# Reading a nanobody interface with an immunity protein

An arginine on a strand of the target reaches toward the starting nanobody and hydrogen-bonds to the backbone of its CDR3 loop. Hydrophobic and charged side chains make up much of the surrounding site. The target is an Immunity protein 35 domain-containing protein from Actinomycetes, or possibly one domain of it.

Target sequence: MGAKVMDIEQLMDKLGRSGVTVILKVDDERMAEGGEPWTLVMSGPGLGEQGFIRAESSSLNDCLEQGFVRLRARPGDWEWLTEIL

Starting nanobody: EVQLLESGGGEVQPGGSLRLSCAASGFLFKYQALSWYRQAPGKQREWVSTIIDGDYTVYAESVKGRFTISRDNAKNTLYLQMSSLRAEDTAVYYCAKLPPGGVVEPGEEDVEYWGQGTLVTVKP

This is the structural model for those sequences.
């Protein structure tokens, strides 16, 4: 499966339909300072029991990859995530 | 040096309220993920709530609707407002700092720094 431009709308819609609340954020101050400005937060009943997954990174793709590794380890049908990353 | 100092614990009747505070120092408070954990006698420490940069809050199901996590960035202080308290809420409550960067989930192993704890006792 080759790399492709991520369709964020389709991704968030599919996650939302799976019971996952998704927040993506970029922080302008951390961007300007050369830090890790991208934040992904996932929460909601689709994660199984209580909890959240928060990833922070220097790029959006790294955030998504790191977060999805953790999401795939949870109960539920998450194999489709491998086709996006 | 990172320091987390909890206060506000005490004895309370069922149905009562308490507000816990955690004074923080030694790090840039504004962007950090900060959590409350609790440990009842004889039990494992369990996650209660987390506040994430941008003031997004998540809660363990057992406290949802009764507890509110918040923070005051100007005072470097994390709060836990507890209401409708029950006997099963009796525990030592700990403030916790999660590491910047990477991936974190609820779990003691993801905590970077712990406070010393404050005792909350809900009378039977």
């Amino acid at each position: 499966m080759g790399a492709k431009v991520m369709d964020i709308e389709q991704l968030m819609d599919k996650l939302g339909r799976s019971g996952v609340t998704v927040i993506l954020k970029v922080d302008d101050e951390r961007m300007a300072e050369g830090g890790e400005p991208w934040t992904l937060v996932m929460s909601g009943p689709g994660l199984g029991e209580q909890g959240f997954i928060r990833a922070e990174s220097s790029s959006l793709n790294d955030c998504l990859e790191q977060g999805f590794v953790r999401l795939r380890a949870r109960p539920g049908d998450w194999e489709w995530l491998t086709e996006i990353l | 040096e990172v320091q987390l100092l909890e206060s506000g614990g005490g004895e309370v009747q069922p149905g009562g309220s308490l507000r816990l505070s955690c004074a923080a120092s030694g790090f840039l408070f504004k962007y950090q993920a900060l959590s409350w954990y609790r440990q009842a006698p004889g039990k494992q420490r369990e996650w209660v709530s987390t506040i994430i940069d941008g003031d997004y809050t998540v809660y363990a199901e057992s406290v949802k609707g009764r507890f509110t996590i918040s923070r005051d960035n100007a005072k470097n202080t994390l709060y836990l407002q507890m209401s409708s308290l029950r006997a099963e809420d009796t525990a030592v409550y700990y403030c916790a700092k999660l590491p910047p960067g990477g991936v974190v989930e609820p779990g003691e192993e993801d905590v970077e720094y712990w406070g010393q704890g404050t005792l909350v006792t809900v009378k039977p």

All structures here are modelled, and every effect on binding comes from a computed interface score rather than a measurement. Numbering runs sequentially along each chain, without an antibody scheme. Each mutant is made from, and compared with, the best binder so far, called the template.

## Aspartate in place of Tyr56

What does aspartate do in place of Tyr56 in CDR2? The mutant is inferior by the score. Tyrosine lies against the target's Ile23 and Val41 and hydrogen-bonds to Ser43. Aspartate keeps only Ile23 of these, and its new salt bridge to the target's Lys25 apparently cannot repay the lost hydrophobic cover.

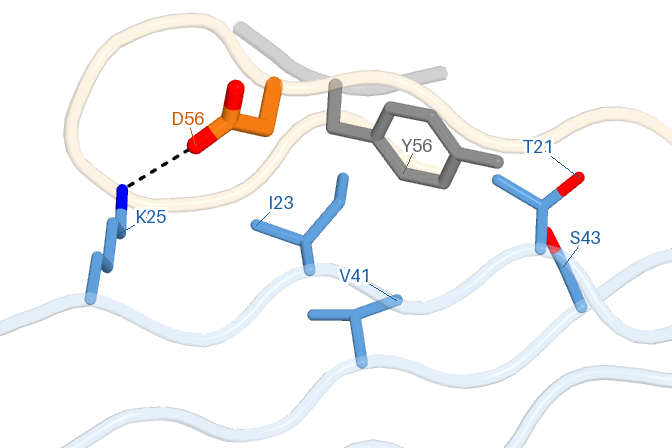
Aspartate (orange) in place of Tyr56 (gray), with target Ile23, Lys25, Val41 and Ser43 in blue. Each close-up shows one of several predicted models, with close polar atoms joined by dashes; the description keeps to bonds found in a majority of the models.

## Glycine in place of Val104

Can glycine serve in place of Val104 in CDR3? By the score, it is inferior. The backbone hydrogen bond to the target's Arg54 survives, but valine's packing against that arginine disappears, as does the bond to it from the binder's Gly101. The side chain probably helps seat the loop.

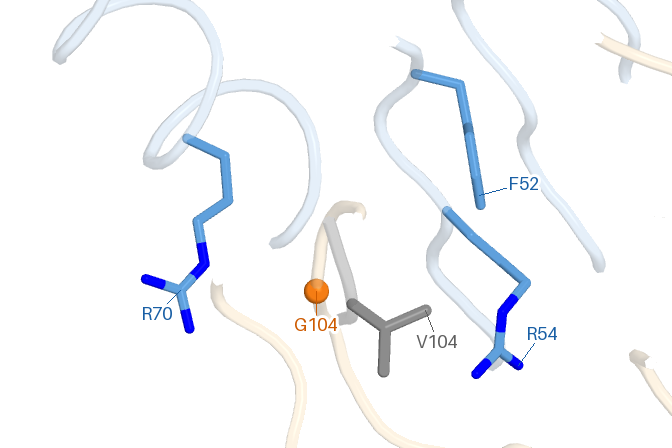
Glycine in place of Val104, near target Phe52, Arg54 and Arg70.

## Phenylalanine in place of Ile52

How does phenylalanine fare in place of Ile52 in CDR2? It is superior by the score, and this mutant becomes the template. Both side chains touch the target's Val41, Phe52 and Arg54. With the partners unchanged, a plausible explanation is that the broad ring covers these strand residues more fully.

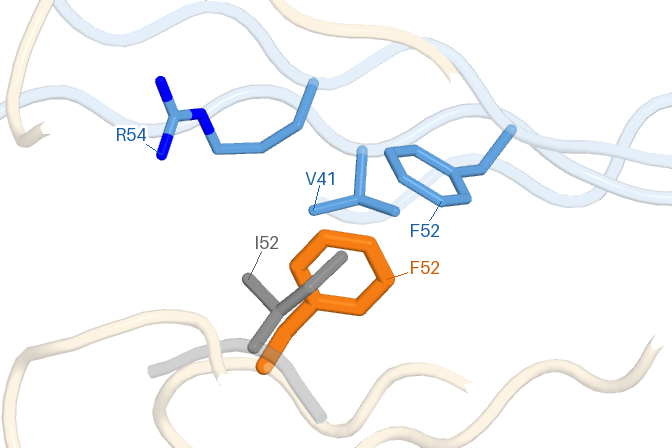
Phenylalanine in place of Ile52, with target Val41, Phe52 and Arg54.

## Methionine in place of Thr50

What about methionine in place of nearby Thr50? The result is far inferior by the score. Either residue meets the target's Phe52, but the binder's own Phe52 now leaves the target's Phe52 and Arg54 for Ile23 and Thr39. The longer methionine seems to displace its neighbor.

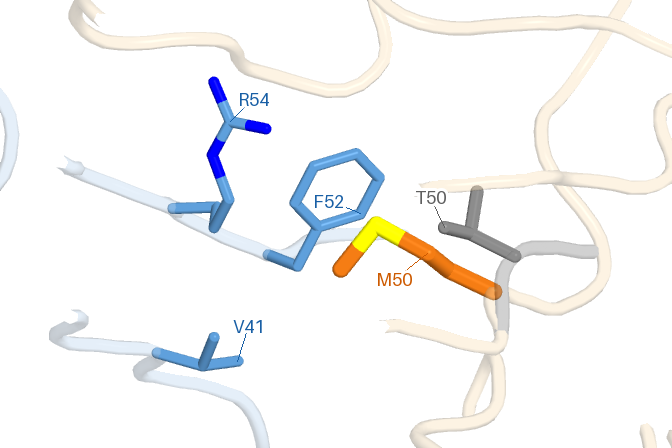
Methionine in place of Thr50, with target Val41, Phe52 and Arg54.

## Arginine in place of Lys30

Does arginine in place of Lys30 in CDR1 matter? The score is about level, so the template stays. Both positive side chains form a salt bridge with Glu29 on a target helix.

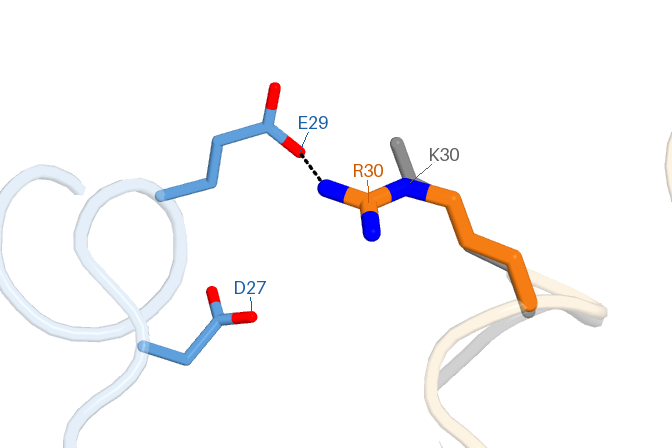
Arginine in place of Lys30, near target Asp27 and Glu29.

## Leucine in place of Val104

How does CDR3 take leucine in place of Val104? This mutant is inferior by the score. Leucine retains valine's backbone bond and packing with the target's Arg54, but the binder's Leu98 loses the target's Phe52. The different shape may disturb the surrounding fit.

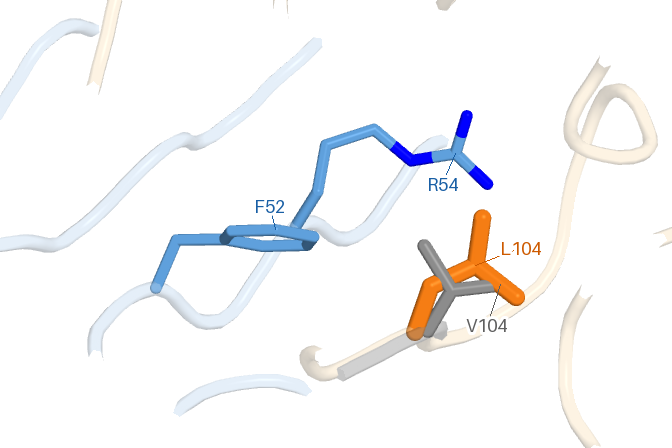
Leucine in place of Val104, beside target Phe52 and Arg54.

## Histidine in place of Lys30

What follows from histidine in place of Lys30? The two are comparable by the score, and lysine stays. Histidine only grazes the target's Glu29, which suggests that lysine's salt bridge there contributes little.

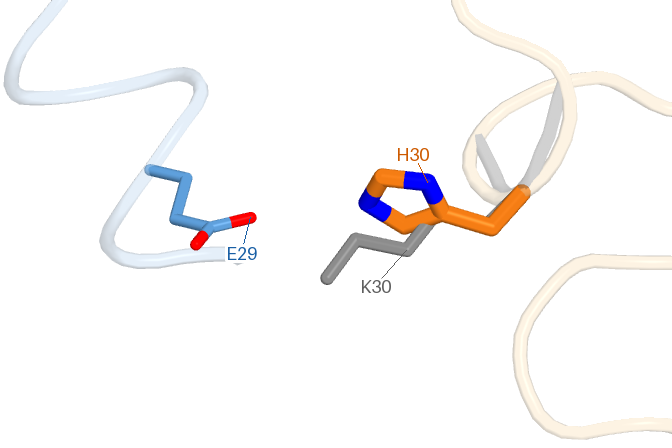
Histidine in place of Lys30, with target Glu29.

## Tyrosine in place of Val103

Does tyrosine suit CDR3 in place of Val103? It is far inferior by the score. Tyrosine adds the target's Gln66 to valine's contacts with Ala55 and Arg70. However, the binder's Glu105 stops packing against that arginine, and its Leu98 parts from the target's Phe52. The ring is probably too bulky for this spot between strand and helix.

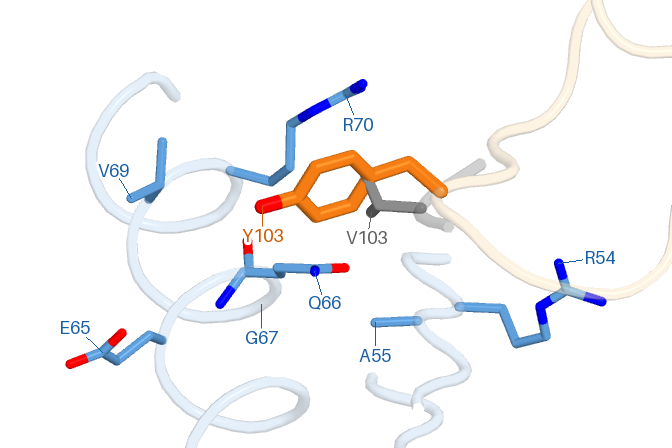
Tyrosine in place of Val103, among target Ala55, Gln66 and Arg70.

## Tryptophan in place of Pro99

What happens with tryptophan in place of Pro99 in CDR3? The score hardly moves, and proline is retained. Both residues hydrogen-bond to the target's Arg54 through their backbone, which may be why the side chain matters so little.

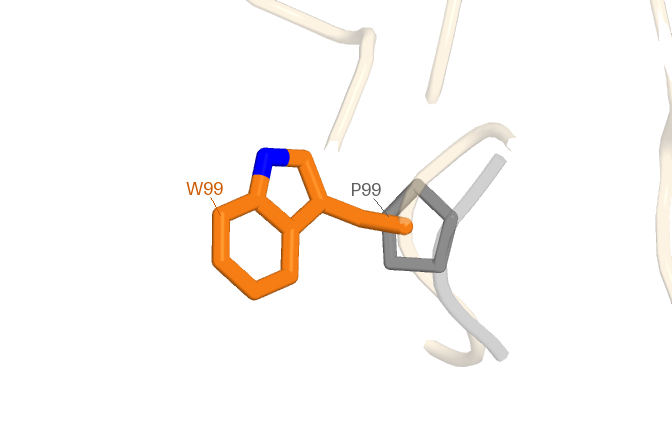
Tryptophan in place of Pro99, with no target residue close enough to draw.

## Threonine in place of Ala33

And threonine in place of Ala33 in CDR1? This change is superior by the score and joins the template. Alanine scarcely reaches the target's Arg54, whereas threonine hydrogen-bonds to it. The gain likely comes from offering that arginine a hydroxyl on a compact side chain.

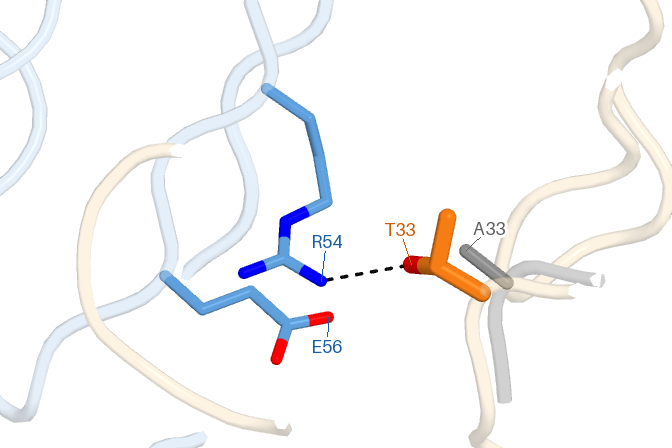
Threonine in place of Ala33, near target Arg54 and Glu56.

## Threonine in place of Val58

How does threonine do in place of Val58 in CDR2? By the score, the mutant is far inferior. Valine rests against the target's Phe52, but the mutant cannot be placed reliably, so its contacts are unknown. Exchanging a methyl for a hydroxyl beside that ring may spoil a hydrophobic contact.

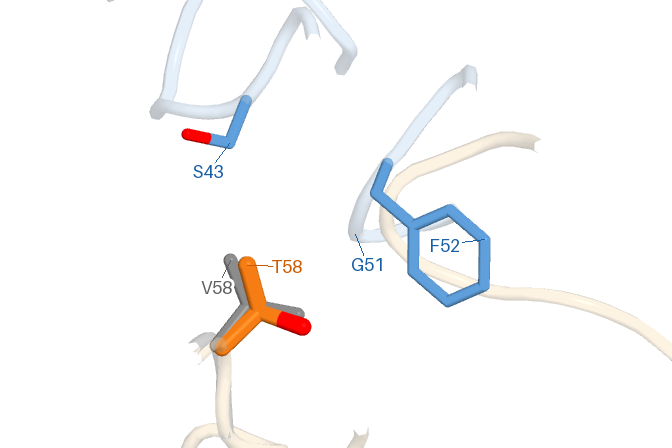
Threonine in place of Val58, laid onto the template's pose, with target Ser43, Gly51 and Phe52.

## Serine in place of Pro106

What comes of serine in place of Pro106 in CDR3? It is superior by the score and is carried forward. Proline touches the target's Gln50 and Phe52, and serine only the latter. Meanwhile the binder's framework engages Gln50, through packing by Trp47 and a backbone hydrogen bond from Glu61. Removing the rigid ring may let this target loop settle against the framework.

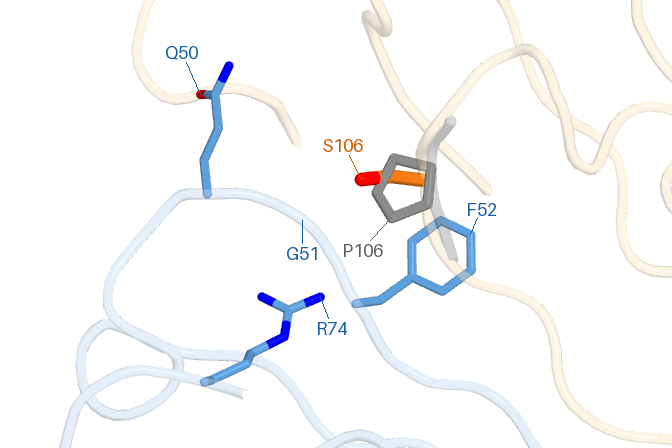
Serine in place of Pro106, with target Gln50, Gly51, Phe52 and Arg74.

## Threonine in place of Val104

Can threonine stand in place of Val104? It proves inferior by the score. The backbone bond to the target's Arg54 persists, while a side-chain hydrogen bond replaces the packing. Together with glycine and leucine, this suggests that both valine's shape and its nonpolar surface count.

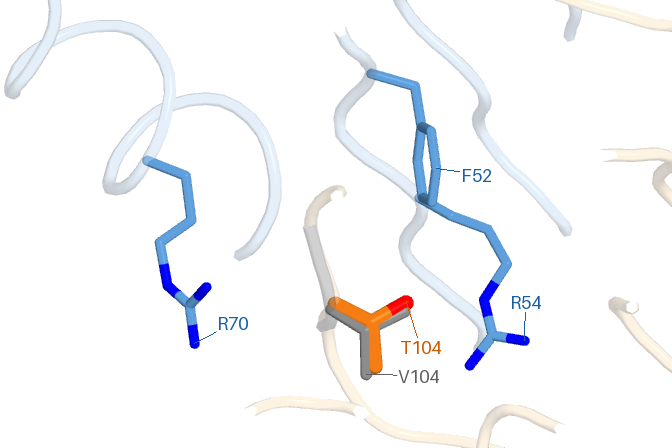
Threonine in place of Val104, near target Phe52, Arg54 and Arg70.

## Glutamine in place of Ser106

Where does glutamine in place of Ser106 rank? It is about even by the score, so serine remains. Beyond serine's contact with the target's Phe52, glutamine touches Gly51 and hydrogen-bonds to Arg74 and the backbone of Gln50 and Phe52. The cost of ordering and dehydrating a flexible side chain may cancel these additions.

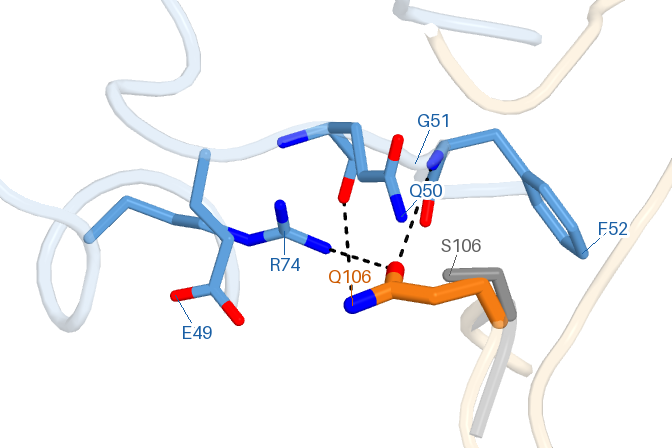
Glutamine in place of Ser106, with target Gln50, Gly51, Phe52 and Arg74.

## Serine in place of Asp110

What is the effect of serine in place of Asp110 in CDR3? The score is essentially unchanged, and the template stands. Aspartate merely brushes the target's Arg70 and serine makes no lasting contact, so the position appears peripheral.

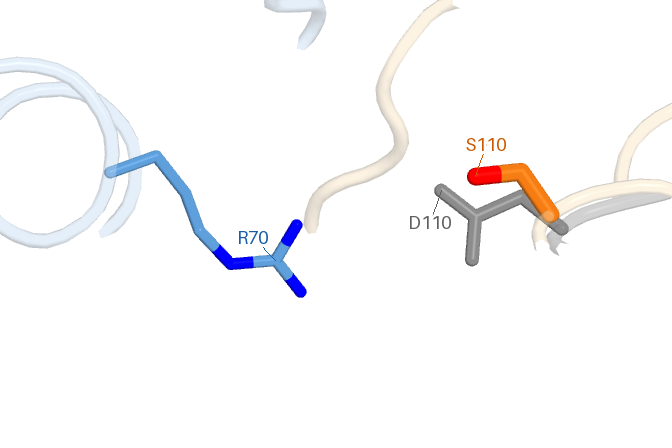
Serine in place of Asp110, with target Arg70.

## Arginine in place of Glu105

How does CDR3 respond to arginine in place of Glu105? The mutant is far inferior by the score. Glutamate lies against the target's Ile53 and Arg70 and forms salt bridges with Arg70 and Arg74. Arginine, presumably repelled, holds none of these contacts. The binder's Gly101 and Gly102 also lose backbone bonds to the target's Arg54 and Glu56, respectively.

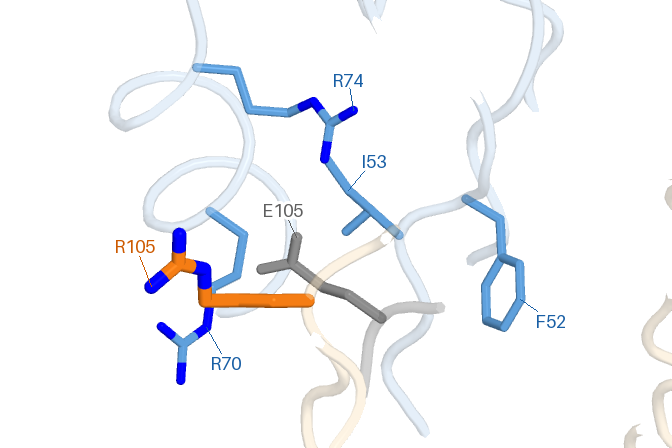
Arginine in place of Glu105, near target Ile53, Arg70 and Arg74.

## Isoleucine in place of Val103

What of isoleucine in place of Val103? By the score, it is inferior. It keeps valine's packing in this template with the target's Ala55, Gln66 and Arg70 and adds Ile53, but loses a backbone hydrogen bond to Arg70. Even one extra carbon may nudge the loop out of position.

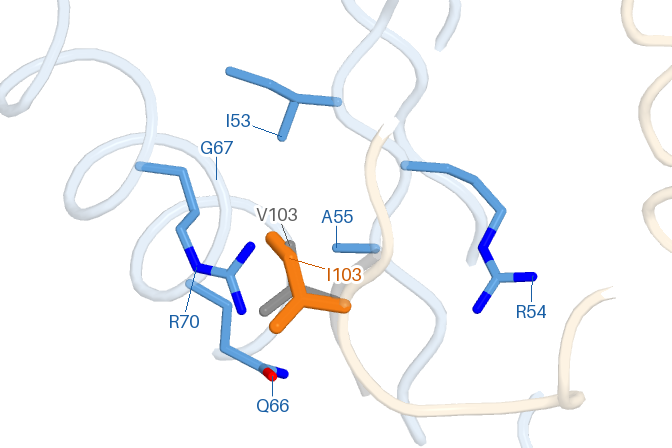
Isoleucine in place of Val103, among target Ile53, Ala55, Gln66 and Arg70.

## Tryptophan in place of Tyr56

Does tryptophan in place of Tyr56 shift the ranking? The mutant roughly ties by the score and is not adopted. Tryptophan still covers the target's Ile23 and Val41, trading the Ser43 hydrogen bond for contact with Thr21.

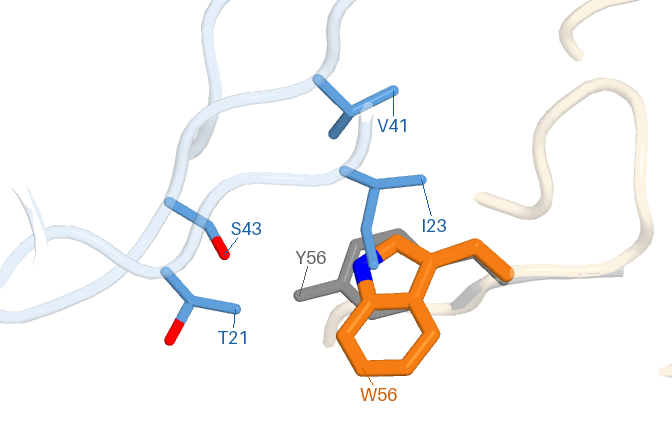
Tryptophan in place of Tyr56, with target Thr21, Ile23, Val41 and Ser43.

## Isoleucine in place of Tyr56

How does isoleucine compare in place of Tyr56? It is on a par by the score, and tyrosine stays. Isoleucine touches the target's Ile23, Lys25 and Val41 without bonding to Ser43. Given aspartate's result, hydrophobic cover seems to matter more here than a ring or hydroxyl.

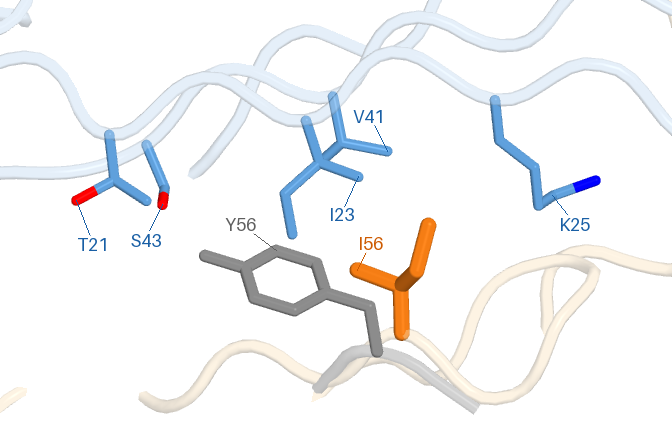
Isoleucine in place of Tyr56, with target Ile23, Lys25, Val41 and Ser43.

## The resulting design and what the target favors

The best design carries threonine in place of Ala33, phenylalanine in place of Ile52 and serine in place of Pro106. It is far superior to the start by the score, and its interface is predicted with confidence.

Final sequence: EVQLLESGGGEVQPGGSLRLSCAASGFLFKYQTLSWYRQAPGKQREWVSTIFDGDYTVYAESVKGRFTISRDNAKNTLYLQMSSLRAEDTAVYYCAKLPPGGVVESGEEDVEYWGQGTLVTVKP

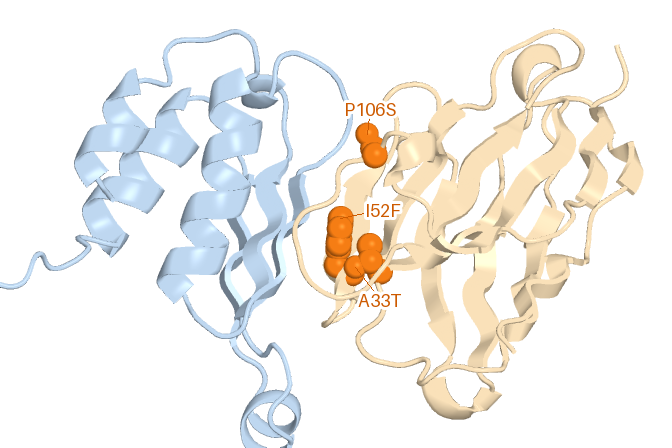
The final complex, with the target pale blue, the binder pale orange and the changed side chains as orange spheres.

The predictions favor a binder that surrounds the target's Arg54 with CDR3 backbone, a hydroxyl at binder position 33, an aromatic ring at 52 and valine at 104. They also favor the binder's Glu105 opposite the target's Arg70 and Arg74, a compact valine at 103 and a hydrophobic side chain at 56. Around the target's Phe52, they prefer the binder's Thr50 and Val58, with serine or glutamine at 106. Binder positions 30, 99 and 110 tolerate the changes tried.

For predicted binding, the things to avoid are a positive charge at 105, extra bulk at 50 or 103, aspartate at 56, threonine at 58, and a smaller, larger or more polar side chain at 104.